# Antibody Recognition of a Bacterial tRNA-Binding Protein

The starting design is an antibody Fv that sits mainly against loops of its target, a tRNA-binding protein from the Terrabacteria group. Every structure and outcome described here is computed, not measured.

Target sequence: MGATSEDFQRLDIRVGKIVEVGELAQARKPSYRLTIDFGPLGRRRSVAAAKTNYGRDDLLNRQVVCVFNLPPRRVAGVLSEVLVLAATEADGTLRLLRPDTEAELGSQIT

Starting design: VH: QVQLVQSGAEVKKPGASVKVSCKAFGYTFIDYIMHWVRQAPGQGLEWVGWINAKLGVTNYAQKFQGRVTMTRDTSISTAYMELSRLRSDDTAVYYCARQRFGSTALDIWGQGTMVTVSS VL: DIQMTQSPSSVSASVGDRVTIACRASESVPHSLNWYQQRPGKAPQLLIYAADYLESGVPSRFSGSGSGTDFTLTINSLQPEDFATYYCQQKKDGKVTFGGGTKLEIK

In silico complex, binder last:
């Protein structure tokens, strides 16, 4: 029925910082390919449907909140290893999540 | 197969109301925004509004504010557009169109419903 | 409200020609510009999204470009099935606007 505390604790949610932003040709959703630095946990690639509301300069060096332990999936030929979290507004606009103030990279969300 | 199937053509007199339906197939209806777009004979596309299928939140073009109501029934994956106080310049084909998640593009369109308003 | 101006309103061209259609927005809409093809008697179909992404199944002779306020749709090597009307569309601040359309006729 509803989620339990145990369900939430199975998700590994971490703070990362976008260190590279690349174009992604032919994605069904307007997307960037990203390299995200999680500090001691290393770097991960992701594909995020953020292009509609974010330019490359808005994203570079931005902290983001990601689900770290989902199975990787291939999007438009690019491996996406982490899921970048966003709020979805009533009109479909995606708004990226980040810490209120800068957090240590790799910090776990609890 | 993803598709949108609309209700049949309507003939109405000025002052009446019309309610057009749009049934969704092949996808999770509540995860998407549904738009309504009309096209008068020989004219271009005109946006009427959208409804968020999950939340029921709507946004209408200023021109239709006060005359249009968009609703949905999530149990049958169907969106509705009702236009009241019809006049002859409301004669048009009315389309429903799904907004692709994470995009502003309208990726799936219904076949259209002709609404004719004449005395 | 954002105004979308398409030009030309109509164009005649021959099979094999290169055709360019322009769309100008009254305000910046850098990644929310989409293009649709509408064949006579049919519903519109998505052709290009986010200015320059080709929708699945659309032939590579179609391309989009532009940013900010000025956008173009280009058809290289026009084919008979490309006879249609083309519309640009934007969404900003929860509101949608279509361009007036460009009718492409075969000579």
């Amino acid at each position: 029925m509803g989620a339990t505390s145990e369900d939430f604790q199975r998700l590994d949610i971490r703070v990362g910082k976008i260190v590279e932003v690349g174009e992604l040709a032919q994605a069904r959703k307007p997307s960037y390919r990203l390299t995200i630095d999680f500090g001691p946990l290393g770097r991960r690639r992701s594909v995020a449907a953020a292009k509609t509301n974010y330019g490359r300069d808005d994203l570079l060096n931005r902290q983001v909140v990601c689900v770290f332990n989902l199975p990787p999936r291939r999007v438009a030929g690019v491996l996406s290893e982490v899921l970048v979290l966003a709020a979805t507004e009533a009109d479909g606009t995606l708004r990226l999540l980040r810490p209120d103030t800068e957090a240590e990279l790799g910090s776990q969300i609890t | 197969q993803v598709q949108l199937v609309q209700s049949g053509a309507e003939v109405k007199k000025p002052g009446a109301s019309v309610k057009v339906s749009c049934k969704a197939f092949g996808y999770t209806f509540i995860d998407y925004i549904m738009h309504w777009v009309r096209q008068a004979p020989g004219q271009g596309l005109e946006w009427v509004g959208w409804i968020n299928a999950k939340l029921g939140v709507t946004n209408y073009a200023q021109k239709f504010q006060g005359r249009v109501t968009m609703t949905r029934d999530t149990s049958i994956s169907t969106a509705y557009m009702e236009l009241s106080r019809l006049r002859s310049d409301d004669t048009a084909v009315y389309y429903c169109a799904r907004q692709r998640f994470g995009s502003t593009a309208l990726d799936i369109w219904g076949q259209g419903t002709m609404v004719t308003v004449s005395s | 409200d954002i105004q979308m101006t398409q030009s030309p309103s109509s164009v005649s061209a021959s099979v094999g020609d290169r055709v360019t259609i322009a769309c100008r927005a009254s305000e910046s809409v850098p990644h929310s510009l989409n293009w649709y093809q509408q064949r006579p008697g049919k519903a519109p179909q998505l052709l290009i999204y986010a200015a320059d992404y080709l929708e699945s199944g659309v032939p590579s002779r179609f391309s989009g470009s532009g940013s900010g306020t000025d956008f173009t749709l280009t058809i290289n090597s026009l084919q008979p099935e490309d006879f249609a009307t083309y519309y640009c569309q934007q969404k900003k601040d929860g509101k949608v606007t279509f361009g007036g359309g460009t009718k492409l006729e075969i000579k």

Binder residues are marked HC (heavy chain) or LC (light chain), and unmarked residues belong to the target. Numbering runs sequentially along each chain and follows no antibody scheme.

The Fv engages three patches. Around target Ala90 and Asp91 gather HC Ile33, HC Trp50, HC Asn52, HC Leu55, HC Val57, HC Gln99 and LC Lys91. The loop from Leu24 to Pro30 meets CDR-H3, LC Tyr49 and CDR-L2. At the remaining patch, Lys51 lies against LC His31 and LC Tyr53, while Thr52 hydrogen-bonds to the backbone of HC Gly102.

## Design 1: HC Ile33→Arg

HC Ile33, in CDR-H1, rests against target Asp91. Replacing it with arginine is strongly disfavored by the calculation. The variant has no reliable placement on the target, so its contacts cannot be read. Although the charges are complementary, arginine may be too long for this closely surrounded site. The start remains the working design.

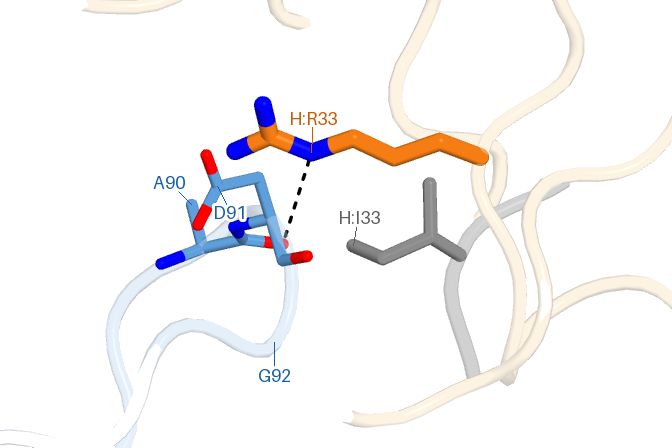
HC Ile33→Arg near Ala90, Asp91 and Gly92, with the old side chain gray, the new one orange and target residues blue. Dashes in these pictures mark polar contacts in a single prediction; the text follows the consensus of the predictions, so the two can differ.

## Design 2: LC Lys91→Leu

LC Lys91, in CDR-L3, lies along target Asp91 and hydrogen-bonds to its backbone. The leucine variant underperforms in silico and is set aside. Its binding geometry is uncertain, but a leucine side chain cannot donate that bond, which may matter to the interface as it stands.

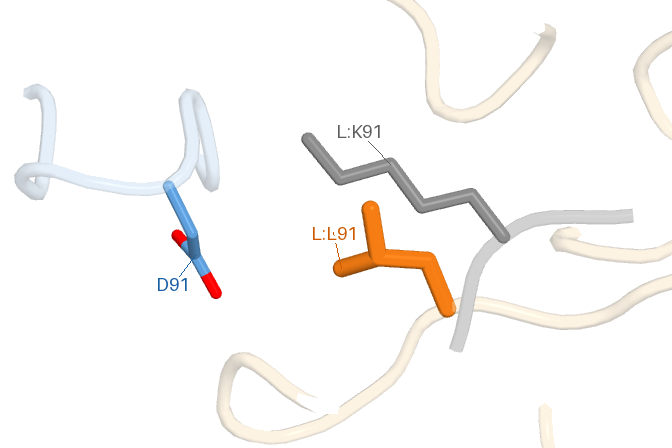
LC Lys91→Leu beside target Asp91.

## Design 3: HC Phe101→Tyr

This edit adds a hydroxyl to a CDR-H3 ring that leans on target Lys29. Predicted binding is about the same, and phenylalanine stays. Tyrosine keeps the Lys29 contact, and LC Tyr53 gains one with Pro30. The two rings appear to do equivalent work.

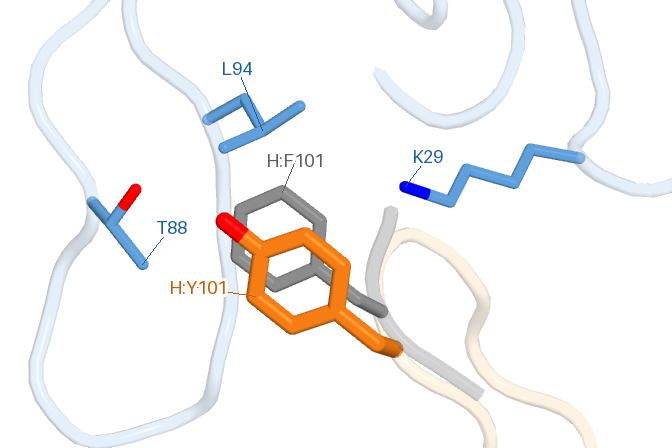
HC Phe101→Tyr with target Lys29, Thr88 and Leu94.

## Design 4: HC Asn52→Asp

HC Asn52, in CDR-H2, hydrogen-bonds to the backbone of target Ala90. With aspartate, predicted binding is much weaker, and the edit is dropped. No dependable pose emerges. Aspartate has nearly the same shape but lacks the amide donor, so it probably forfeits the bond while bringing negative charge near Asp91.

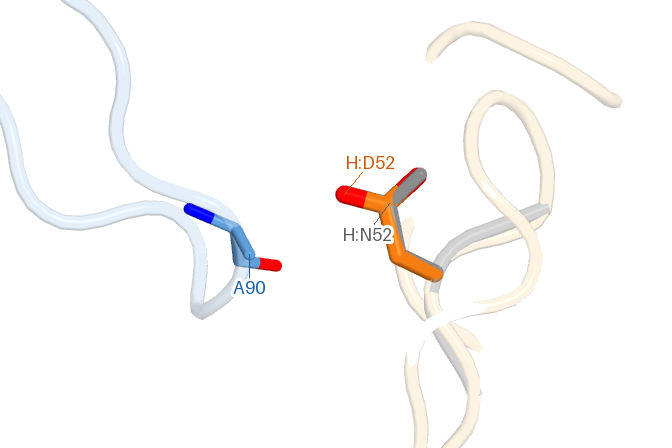
HC Asn52→Asp beside target Ala90, with the variant laid onto the earlier design's pose.

## Design 5: HC Val57→Ala

HC Val57, also in CDR-H2, makes a nonpolar contact with target Ala90. Trimming it to alanine leaves the calculation indifferent, so valine is retained. Alanine only grazes Ala90, but HC Thr104 now meets Thr52, LC Pro30 meets Asn53, and LC His31 hydrogen-bonds to Tyr32. Either the valine contact is minor or these gains offset its loss.

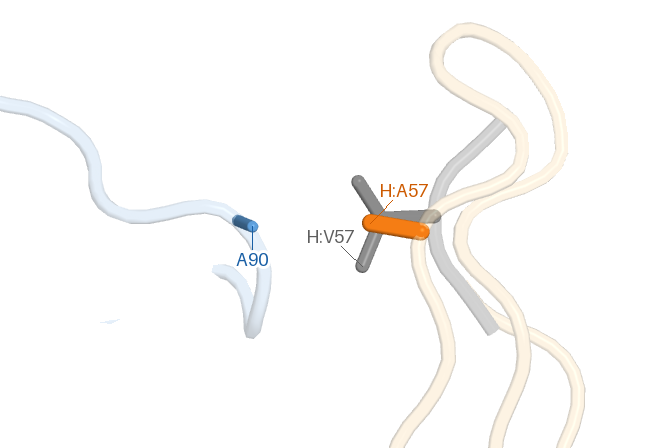
HC Val57→Ala beside target Ala90.

## Design 6: HC Phe101→Ile

Here the ring against target Lys29 gives way to a branched aliphatic side chain. The variant outperforms in silico and becomes the working design.

Isoleucine settles against Gly92 instead of Lys29, and neighboring HC Gly102 forms a backbone-to-backbone hydrogen bond with Gly92. HC Thr104 also gains contact with Thr52, and LC Pro30 with Asn53. The smaller side chain plausibly lets CDR-H3 seat in a way that neither aromatic ring does.

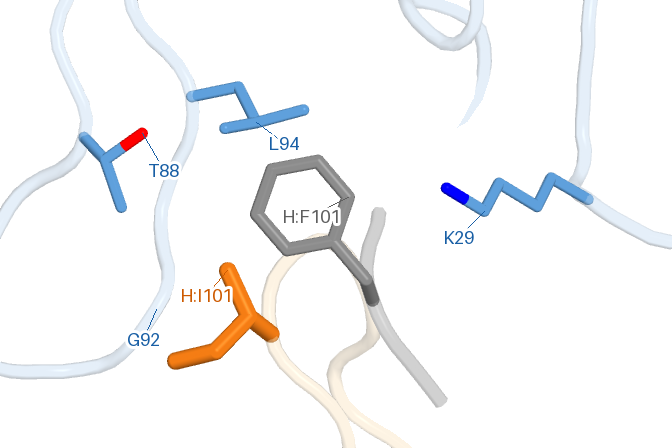
HC Phe101→Ile among target Lys29, Thr88, Gly92 and Leu94.

## Design 7: LC Pro30→Val

In the working design, LC Pro30 of CDR-L1 lies against target Asn53 and Tyr54. With valine, predicted binding is much stronger, and the edit is carried forward.

Valine touches the same residues. Elsewhere, LC Tyr49 shifts its hydrogen bond from the backbone of Arg28 to that of Ala27, LC Tyr53 gains contact with Ala27, and HC Thr104 eases away from Thr52. These shifts do not obviously explain so large a gain. One possibility is that removing the proline ring frees the CDR-L1 backbone to fit better while keeping a compact nonpolar contact.

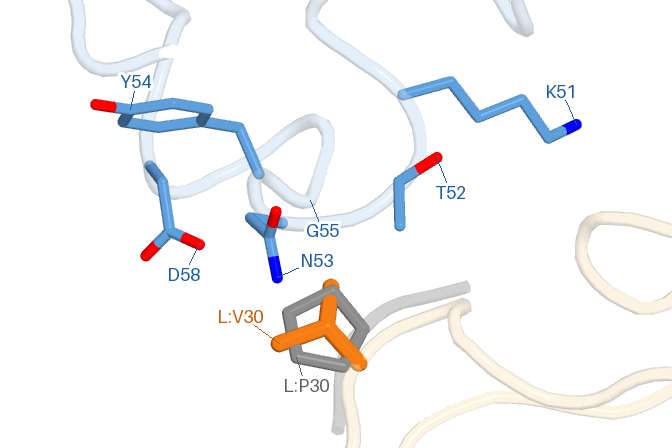
LC Pro30→Val with the target stretch from Lys51 to Gly55.

## Design 8: HC Ser103→Asn

HC Ser103, in CDR-H3, now only brushes target Pro30 and Thr52. Asparagine performs comparably in silico and is not adopted. Its contacts, with Arg28 and Pro30, are just as faint, suggesting that neither polar side chain finds a firm partner.

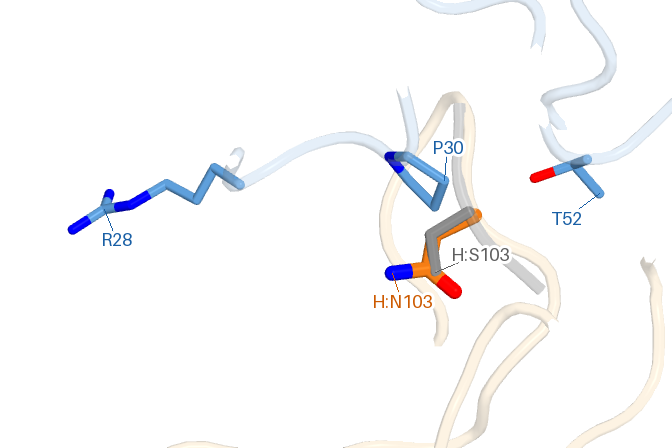
HC Ser103→Asn near target Arg28, Pro30 and Thr52.

## Design 9: HC Arg100→Asp

HC Arg100, in CDR-H3, hydrogen-bonds to the backbone of target Arg28 while sitting near its positive charge. Reversing the binder's charge makes little difference to predicted binding, and arginine stays. Aspartate makes only glancing contact with Lys29 and no salt bridge with Arg28. Any relief from repulsion may be canceled by the lost hydrogen bond.

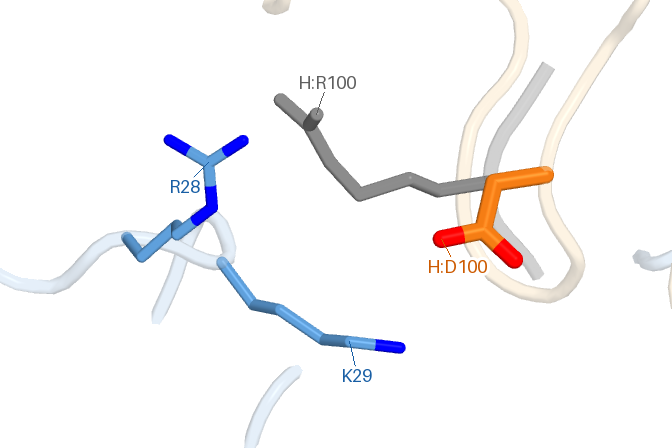
HC Arg100→Asp near target Arg28 and Lys29.

## Design 10: HC Arg98→Gln

HC Arg98, at the base of CDR-H3, has no consistent contact with the target. Glutamine is neither favored nor disfavored by the calculation, and the working design stands. It too lacks a steady target partner, yet HC Asp107 gains a salt bridge with Arg28, while HC Ile101 and HC Gly102 lose their hold on Gly92. The edit seems to act indirectly, trading one set of loop contacts for another.

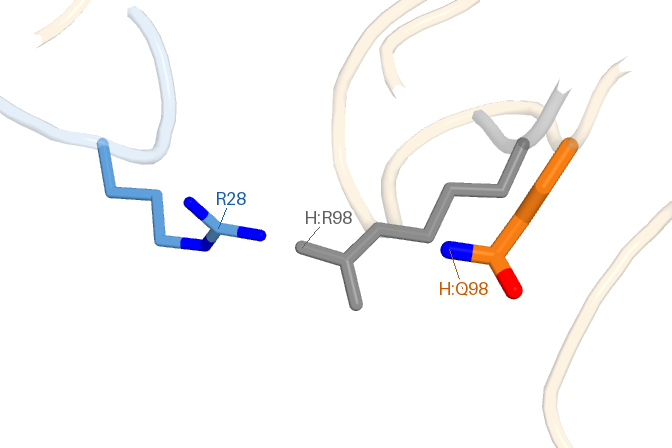
HC Arg98→Gln with target Arg28.

## Design 11: HC Thr104→Ser

HC Thr104, in CDR-H3, lightly touches target Thr52. Serine, which keeps the hydroxyl and removes a methyl group, is favored by the calculation and joins the working design. Its contact with Thr52 is equally slight, so the contacts leave the gain unexplained. An unbranched side chain may ease crowding within the loop.

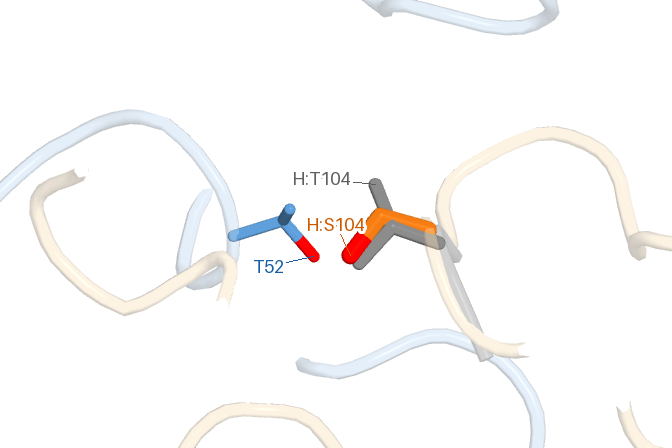
HC Thr104→Ser beside target Thr52.

## Design 12: LC Tyr49→Asp

The framework residue LC Tyr49 hydrogen-bonds to the backbone of target Ala27 and rests on Pro30. Aspartate leaves predicted binding essentially level, so tyrosine is kept.

Aspartate holds the Pro30 contact but loses the bond. New hydrogen bonds join the HC Ile101 backbone to Lys29 and LC His31 to the Tyr54 backbone, and LC Tyr53 leans on Leu24. Meanwhile HC Arg100 leaves Arg28, and LC His31 stops resting on Lys51. The gains and losses apparently balance.

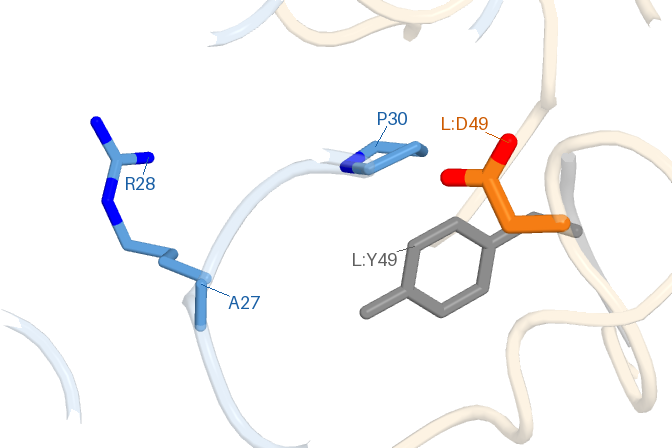
LC Tyr49→Asp near target Ala27, Arg28 and Pro30.

## Design 13: LC Leu54→Ile

LC Leu54, in CDR-L2, makes no lasting target contact. Its isomer isoleucine performs about equally in silico and is not carried forward. It just reaches Gln26, probably too peripheral a contact to matter.

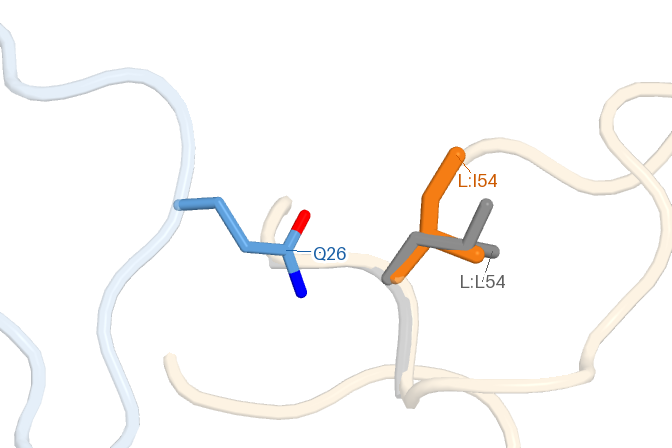
LC Leu54→Ile near target Gln26.

## Design 14: LC Lys91→Leu

In the current working design, LC Lys91 forms a salt bridge with target Asp91, besides lying against it and bonding to its backbone. This time leucine leaves predicted binding about unchanged, and lysine stays. Leucine still rests against Asp91 but makes neither polar interaction. Since the same edit underperforms in Design 2, the edits adopted in between may have made the interface less dependent on this lysine.

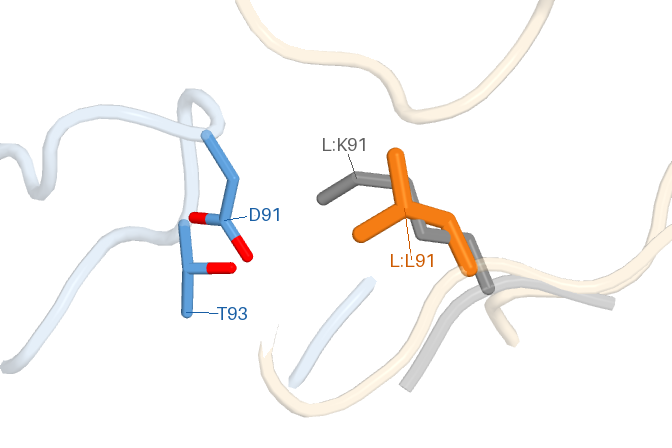
LC Lys91→Leu with target Asp91 and Thr93.

## Design 15: HC Gly102→Val

HC Gly102, in CDR-H3, uses its backbone to hydrogen-bond with target Thr52 and the Gly92 backbone. The calculation has no clear preference between glycine and valine, so glycine remains. Valine keeps the Thr52 bond and exchanges the Gly92 bond for contacts with Lys29 and Leu94. HC Ser103 settles onto Pro30, while HC Arg100 no longer leans on Arg28. Added nonpolar contact plausibly compensates for these losses.

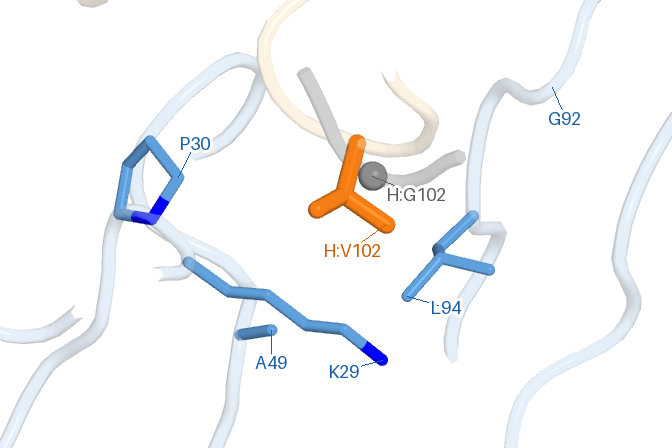
HC Gly102→Val among target Lys29, Pro30, Ala49, Gly92 and Leu94.

## The final design

The best overall is Design 11: VH: QVQLVQSGAEVKKPGASVKVSCKAFGYTFIDYIMHWVRQAPGQGLEWVGWINAKLGVTNYAQKFQGRVTMTRDTSISTAYMELSRLRSDDTAVYYCARQRIGSSALDIWGQGTMVTVSS VL: DIQMTQSPSSVSASVGDRVTIACRASESVVHSLNWYQQRPGKAPQLLIYAADYLESGVPSRFSGSGSGTDFTLTINSLQPEDFATYYCQQKKDGKVTFGGGTKLEIK

It carries HC Phe101→Ile, LC Pro30→Val and HC Thr104→Ser. Its predicted binding is much stronger than that of the start, and its interface is modeled with confidence.

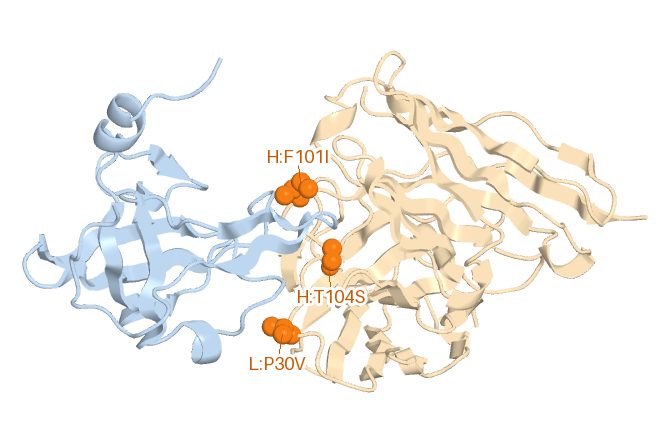
The final complex, with the target pale blue, the binder pale orange and the side chains that differ from the start as orange spheres.

## What this target wants from a binder

At target Ala90 and Asp91, the predictions favor close nonpolar contact combined with hydrogen bonds to the backbone. HC Ile33, HC Trp50 and HC Leu55 supply much of the former, and HC Asn52, HC Gln99 and LC Lys91 the latter. Arginine at HC 33 and aspartate at HC 52 are the clearest choices to avoid. Lysine is the safer residue at LC 91, although leucine is tolerated in the final background.

Along Lys51 to Tyr54, the calculation strongly prefers valine to proline at LC 30. In the final model, LC His31 and LC Ser32 pair with the Thr52 backbone, and LC Asp52 forms a salt bridge with Lys51. LC Tyr53 links this patch to the loop from Leu24 to Ser31, though none of these four positions is probed by an edit.

In CDR-H3, the predictions favor modest size at two positions: isoleucine over an aromatic ring at HC 101, and serine over threonine at HC 104. Removing positive charge or adding negative charge around Arg28 brings no predicted gain. On this largely loop-built surface, they appear to reward compact side chains and backbone fit more than simple charge matching.